Antibody Fv variants against a Bacteroidota transposase-family protein

The binder covers a helical face and an adjoining loop of a Bacteroidota protein annotated as "transposase and inactivated derivatives", possibly a single domain of it. All structures and binding effects here are in silico predictions, with nothing measured.

Target: MAYNKKGYYKRAKALQELTARYYEPERHDRCYKWVWRKYVYPQFGICYHSYLRYLHTAVPGEAL

Starting Fv: VH: EVQLQQSGVELVRAGSSVKMSCKASGYTFTDSSINWVKQRPGQGLEWIGYNNAGSGYTAYNEKFKGKTTLTVDKSSSTAYMQLRSLTSEDSAVYFCARIPHKEVVRAMDYWGQGTTLTVSS VL: DIQMTQIPSSLSASLGDRVSISCRASQDIDVDLNWYQQKPDGTIKLLIYFADFLQSGVPSRFSGSGSGTDYSLTISNLEQEDIATYFCQQHDGLPYTFGGGTKLEIK

Predicted starting complex, target first:
Amino acid sequence: MAYNKKGYYKRAKALQELTARYYEPERHDRCYKWVWRKYVYPQFGICYHSYLRYLHTAVPGEAL
Amino acid sequence: EVQLQQSGVELVRAGSSVKMSCKASGYTFTDSSINWVKQRPGQGLEWIGYNNAGSGYTAYNEKFKGKTTLTVDKSSSTAYMQLRSLTSEDSAVYFCARIPHKEVVRAMDYWGQGTTLTVSS
Amino acid sequence: DIQMTQIPSSLSASLGDRVSISCRASQDIDVDLNWYQQKPDGTIKLLIYFADFLQSGVPSRFSGSGSGTDYSLTISNLEQEDIATYFCQQHDGLPYTFGGGTKLEIK
């Protein structure tokens, strides 16, 4: 199956928004790995490292 | 440019206390945690703890909990570490370093220059 | 506490060489690992975070890899300015802990 770059950015944006909702700096019980384990892996089925890559993705079309 | 400027060399007697400082500039101080790290001569690095400059929350390495007090002063963008009941084992270089809150980085991305503490008998 | 074992403790190499430094954790830390460089004058800077993310301003000849308990830092095309001591650090658990360091010299 061919990889869809538009779908990749869509997922990146969704994960960044989900993370902004739940992540809290300096709370180990609200860290990125906790967000991934509780909300990301069950819904998206991606590994932790892939989740971190999505968080670092610059999403085009951000005209805000 | 992010900078962490640490206070100068300390020479103190055993049994006394010392308080060293770490002044931040070039970013919003309250959007970070200030971590403290000990390095004895020729040795590796030991994490002492951090203070969340925004919330005031402090976490300590249990090894240092009775030895150290970490505080922040938001108005001067300065973090402090006090060491008490000094012994020769406390002679080391002490670094402050920030972990930013607004970036997807869980690392000490900027470090101070270090403060050398020498404890004499 | 999560123990970080760093190998080798010292390393001597030539300009232009490619070297790798190993860091092993006592338990699975799933890429919660950073690499730091300490220059001979004592100054420290971040090189790599989350095992393989390159910090802004760090040359691309530095790279990280690994998963689980085993991680490495690779320096390609060694330059004189790479003379330093390198440390890994985990942040999967408190207290944060560092490897023992690797002192790199250019012969």

Numbering is sequential along each chain. Binder residues are marked VH or VL, and unmarked residues are the target's. Initially, VH meets Pro25 and Glu26 in the loop and reaches Tyr32, Leu55 and His56 on the helices. VL covers Lys33, Tyr48, His49, Leu52, Arg53 and His56. Each mutant is made from, and compared with, the best design so far, called the template.

1. The predicted effect of VL D32G/Y49T/D92E on binding is strongly unfavorable. In the template, VL Asp32 and VL Asp92 form salt bridges with Lys33, VL Asp32 hydrogen-bonds to Tyr48, and VL Tyr49 lies against His56. The mutant cannot be placed reliably. Losing a carboxylate and a ring may explain this, but the changes cannot be separated.

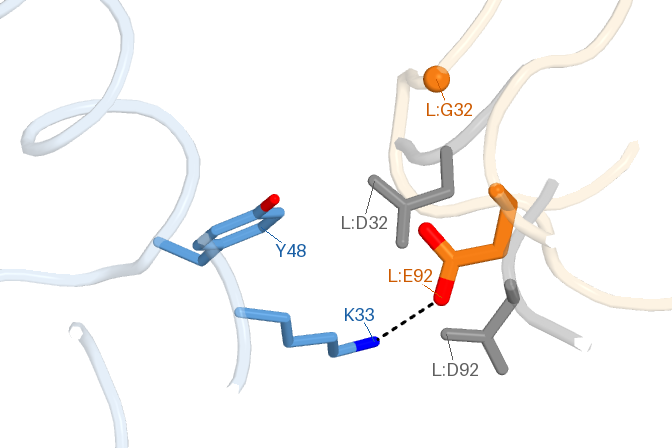
VL D92E and D32G near Lys33 and Tyr48, with old side chains gray, new ones orange and target residues blue. In every panel, a dashed line is a polar contact in that particular model; a bond that most other predictions lack is treated as absent in the text.

2. The binder with VH R106Q should bind much less avidly than the template. VH Arg106, in CDR-H3, pairs with Glu26 and rests on Tyr32. Glutamine is shorter and uncharged, probably a poor substitute in both roles, and no dependable binding mode emerges.

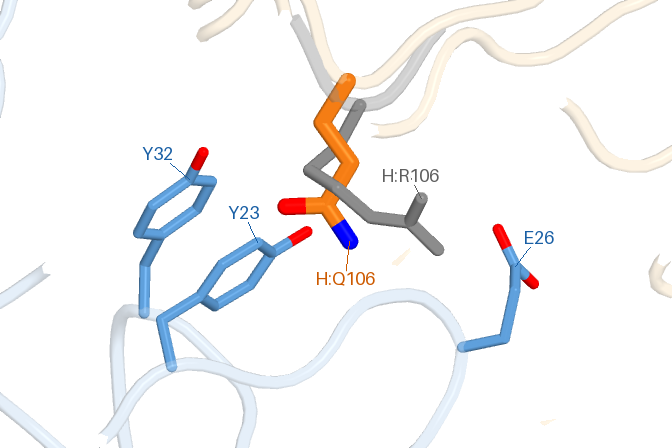
VH R106Q, laid onto the earlier design's pose, with Tyr23, Glu26 and Tyr32.

3. Given VH Y50R, the mutant is expected to surpass the template. In CDR-H2, the tyrosine's hydrogen bonds to Glu26 give way to a salt bridge, and VH Asn52 gains a hydrogen bond to the same glutamate. Charge pairing plausibly outweighs the lost packing of VH Ser33 on Glu26 and VL Asp32 on Tyr48. This mutant becomes the template.

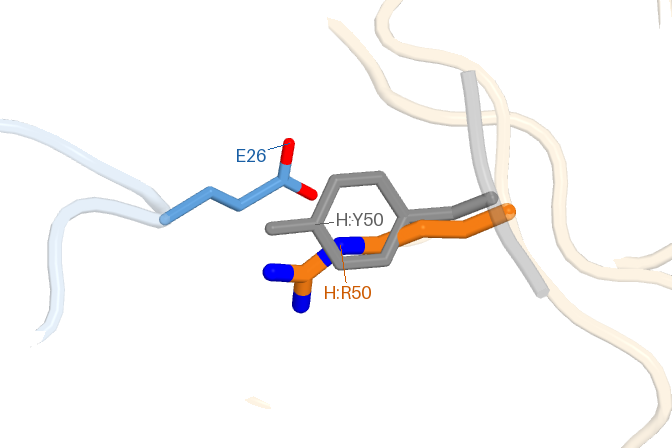
VH Y50R beside Glu26.

4. VH R50N/H101I with VL Y49S has a highly unfavorable computed effect. The changes remove the new salt bridge, the histidine that touches Pro25 and hydrogen-bonds to Glu26, and the ring against His56. With both loop and helix contacts altered and the pose uncertain, no single cause stands out.

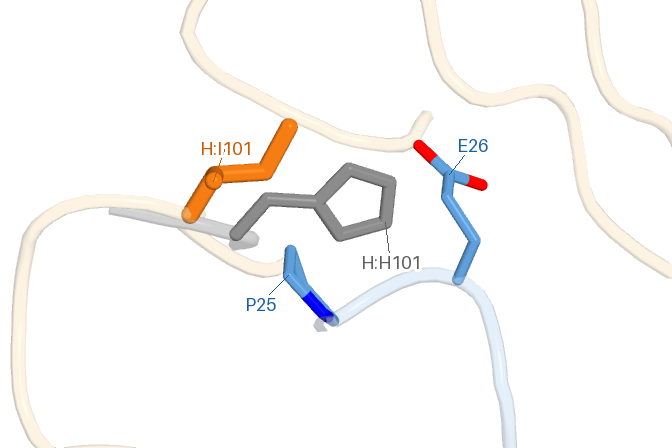
VH H101I beside Pro25 and Glu26.

5. With VH S33T/R50E/V104Y, the Fv should bind less avidly than the template. VH Tyr104 keeps the valine's contacts with Tyr32, Leu55 and His56 and adds Gln16. However, VH Thr33 and VH Glu50 no longer engage Glu26, and VH Arg106 loses its salt bridge there. Repulsion between the glutamates is a likely contributor.

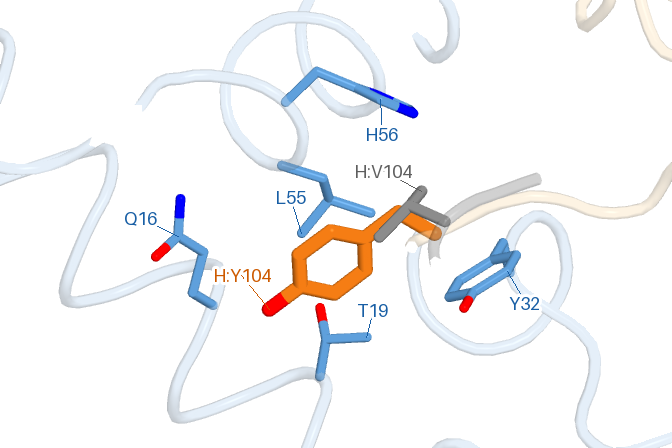
VH V104Y with Gln16, Thr19, Tyr32, Leu55 and His56.

6. VL D52S is expected to fall far short of the template. This CDR-L2 aspartate hydrogen-bonds to His49 and, in the current template, forms a salt bridge with Arg53. Serine lacks its charge and reach, which may be why the complex becomes poorly defined.

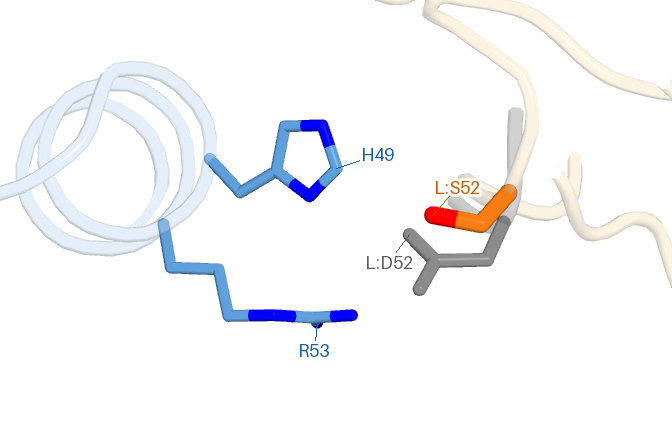
VL D52S near His49 and Arg53.

7. The predicted effect of VL I29F is essentially null. Both residues hydrogen-bond to Lys33 through their backbone, so the side chain probably matters little. VL Asp32 regains its packing on Tyr48, while VL Asp30 loses a backbone bond to Lys33. The template keeps isoleucine.

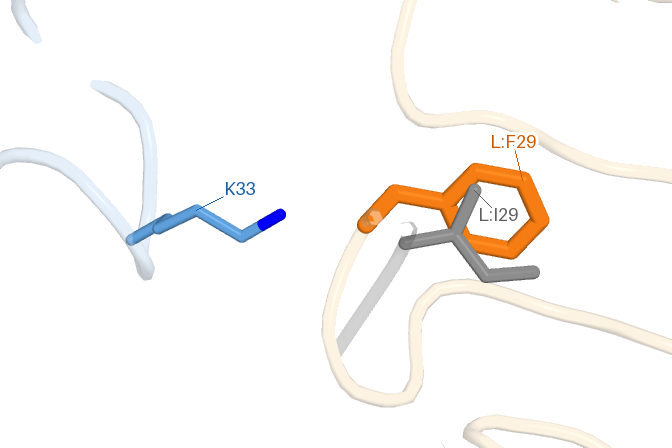
VL I29F beside Lys33.

8. The binder with VH N52K should bind far less avidly than the template. The asparagine's hydrogen bond to Glu26 goes, and no convincing pose remains. Although lysine complements glutamate in charge, it may be too long for this spot or too close to VH Arg50.

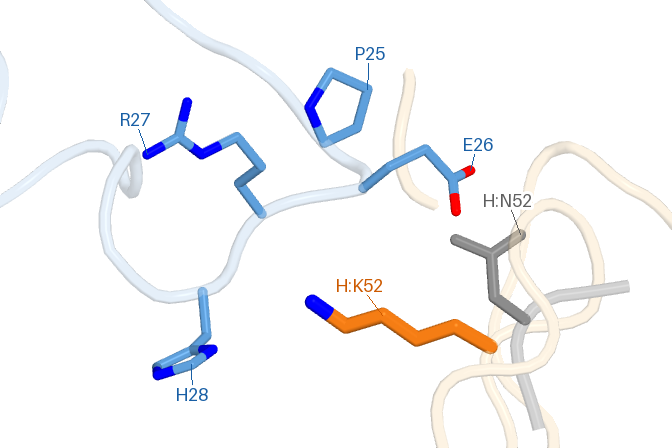
VH N52K with Pro25, Glu26, Arg27 and His28.

9. Given VH E103D and VL D32Y/Y49F, predicted binding falls well below the template's. VH Glu103 only grazes Tyr32, and VL Tyr49 gives up just the hydroxyl that bonds to His56. The most drastic change puts a bulky neutral ring where VL Asp32 engages Lys33 and Tyr48. It is the natural suspect, though the unresolved complex cannot confirm that.

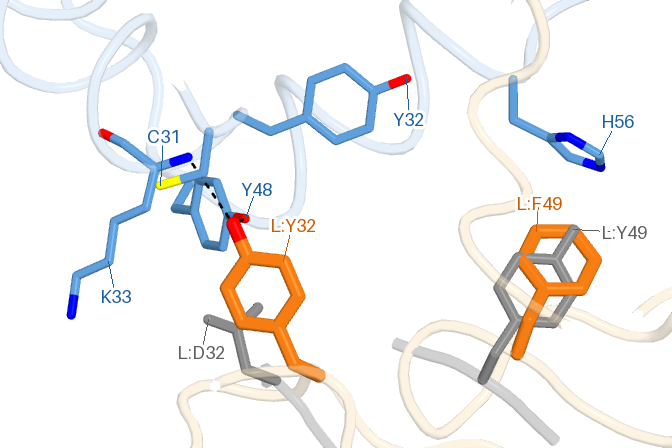
VL D32Y and Y49F with Cys31, Tyr32, Lys33, Tyr48 and His56.

10. VL Y49S alone has a strongly unfavorable modelled effect. At this framework position, tyrosine both hydrogen-bonds to His56 and lies against it, whereas serine makes no lasting contact. The bonds from VH Val104 to His56, VH Arg106 to Glu26 and VL Ile29 to Lys33 also disappear, suggesting that the tyrosine helps seat the whole Fv.

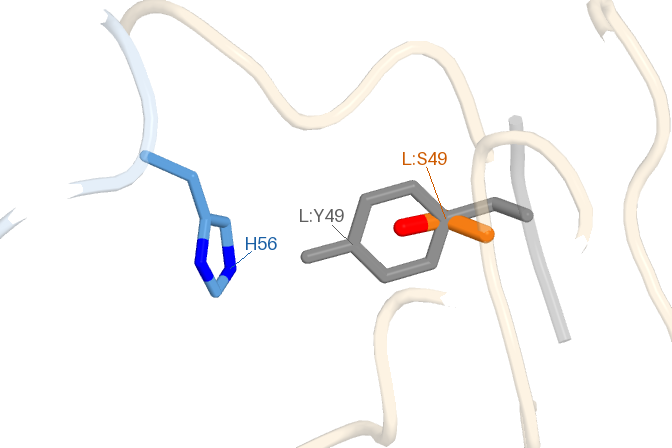
VL Y49S beside His56.

11. With VL D52N, the Fv should bind much less avidly than the template. Asparagine preserves the aspartate's size and can still hydrogen-bond, yet the pose is again unreliable. Together with the serine mutant, this points to a need for negative charge near His49 and Arg53.

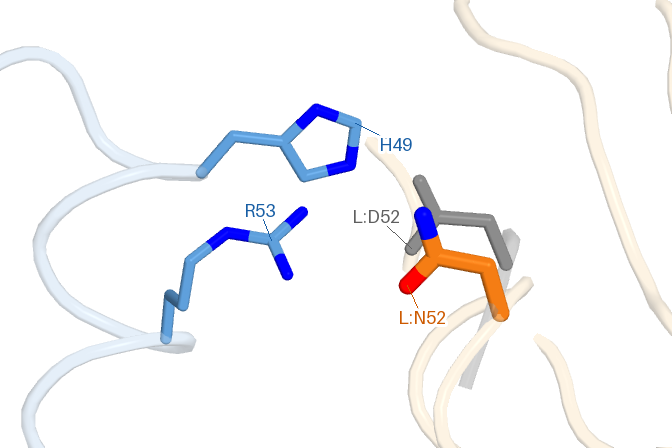
VL D52N near His49 and Arg53.

12. VL D30E/F53W/D92M is expected to trail the template by a wide margin. It lengthens an aspartate lying against Lys33 and Tyr48, enlarges the ring covering Leu52, Arg53 and His56, and removes a salt bridge to Lys33. Crowding or lost charge could each account for the lack of a trustworthy pose.

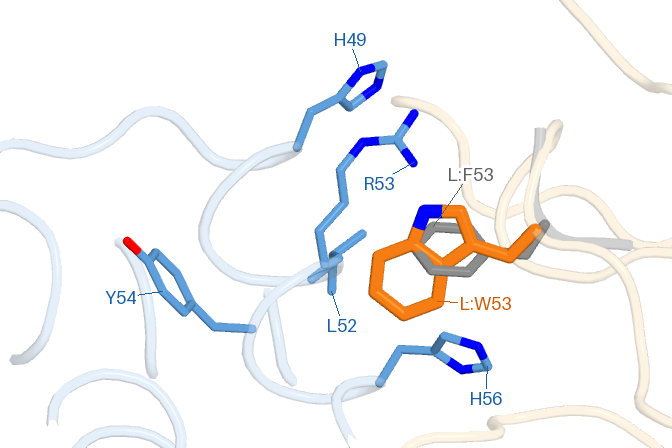
VL F53W with His49, Leu52, Arg53, Tyr54 and His56.

13. The computed effect of VH N52G with VL V31I/Y49F is favorable. VL Ile31 keeps the valine's contacts with Tyr48 and His49 and extends to Leu52, while VL Phe49 stays against His56 without a hydrogen bond. VH Gly52 only brushes Glu26, which now bonds to VH Ser55 and loses its links to VH Ser33 and VH Arg106. That arginine turns to Tyr23 and the Pro25 backbone. Fuller hydrophobic packing or the rearranged loop contacts could supply the gain. All three changes enter the template.

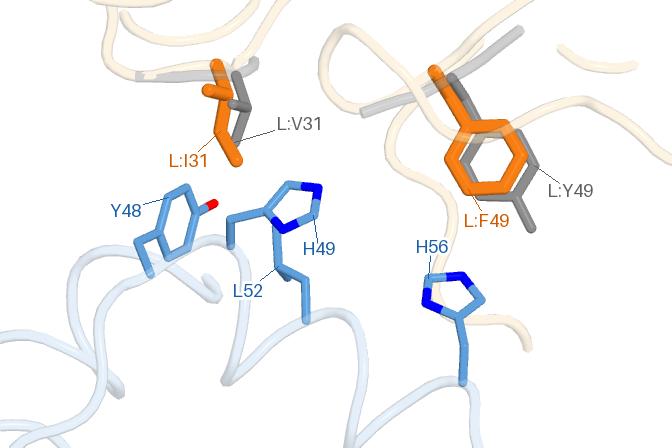
VL V31I and Y49F with Tyr48, His49, Leu52 and His56.

14. The binder with VL F49Y should bind about as avidly as the template. Restoring the hydroxyl restores the hydrogen bond to His56 without evident benefit. The ring therefore seems to be what counts, and the preceding gain probably comes from the other two changes. Phenylalanine stays.

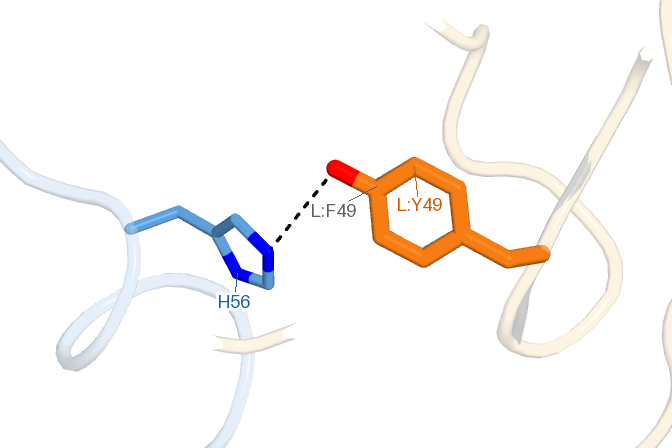
VL F49Y beside His56.

15. Given VH R106D, the mutant is expected to fall short of the template. The arginine bonds to Tyr23 and the Pro25 backbone and rests on Tyr32, whereas aspartate holds no stable contact. As with glutamine, the shorter side chain probably cannot replace arginine's reach and hydrogen-bond donors.

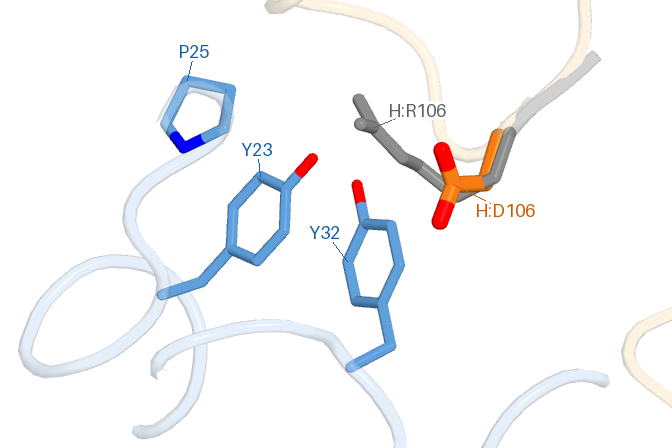
VH R106D with Tyr23, Pro25 and Tyr32.

16. VH G52R/S55Y with VL D92F has a sharply unfavorable predicted effect. Large side chains replace small ones beside Glu26, removing the serine's hydrogen bond. VL Asp92, which pairs with Lys33 and bonds to His28 through its backbone, becomes hydrophobic. No credible pose results, and either crowding or the lost salt bridge could be responsible.

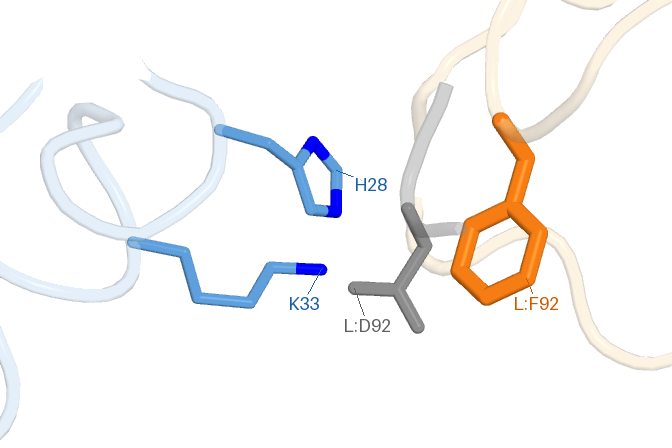
VL D92F near His28 and Lys33.

17. With VH R50Y, the Fv should bind about as avidly as the template. By now the arginine bonds only to the Glu26 backbone. Tyrosine does the same, lies against Glu26 and bonds to His28, while the backbone of VH Ala53, Gly54 and Ser55 also engages Glu26. Arginine's earlier advantage apparently depends on its surroundings. The template is unchanged.

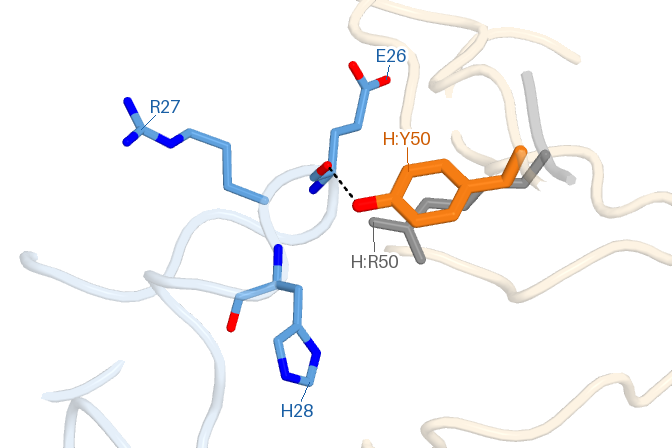
VH R50Y with Glu26, Arg27 and His28.

The best design overall is mutant 13, carrying VH Y50R/N52G and VL V31I/Y49F. Its interface is modelled with confidence, and it is predicted to bind far better than the starting Fv.

Final Fv: VH: EVQLQQSGVELVRAGSSVKMSCKASGYTFTDSSINWVKQRPGQGLEWIGRNGAGSGYTAYNEKFKGKTTLTVDKSSSTAYMQLRSLTSEDSAVYFCARIPHKEVVRAMDYWGQGTTLTVSS VL: DIQMTQIPSSLSASLGDRVSISCRASQDIDIDLNWYQQKPDGTIKLLIFFADFLQSGVPSRFSGSGSGTDYSLTISNLEQEDIATYFCQQHDGLPYTFGGGTKLEIK

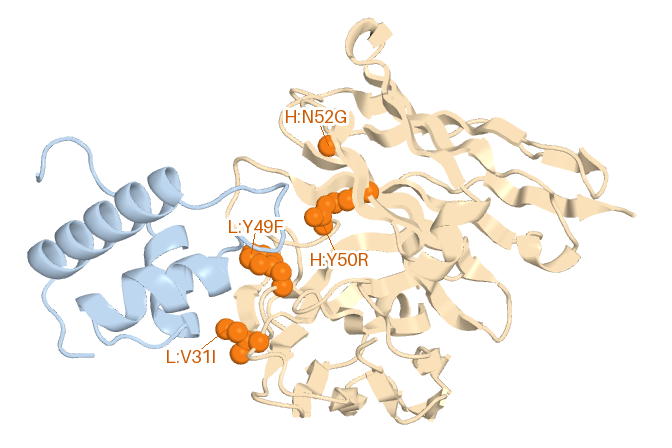
The final complex, with the target pale blue, the binder pale orange and side chains that differ from the start as orange spheres.

On the helical face, the predictions favor an aromatic ring at VL 49 against His56, either phenylalanine or tyrosine, and aspartate at VL 52 near His49 and Arg53. Serine is disfavored at both positions, as is asparagine at VL 52. The favored design also covers Leu52 with VL Ile31, VL Phe50 and VL Phe53, and Leu55 with VH Val104. VL Asp32 and VL Asp92 are worth keeping as partners for Lys33, although they are altered only in combinations.

At the loop, the predictions favor arginine at VH 106 and hydrogen-bond donors around Glu26. VH 50 takes arginine or, in the final setting, tyrosine, and the best design has small residues at VH 52 and VH 55. Lysine at VH 52 and glutamine or aspartate at VH 106 are expected to weaken binding, and an acid at VH 50 is probably also best avoided.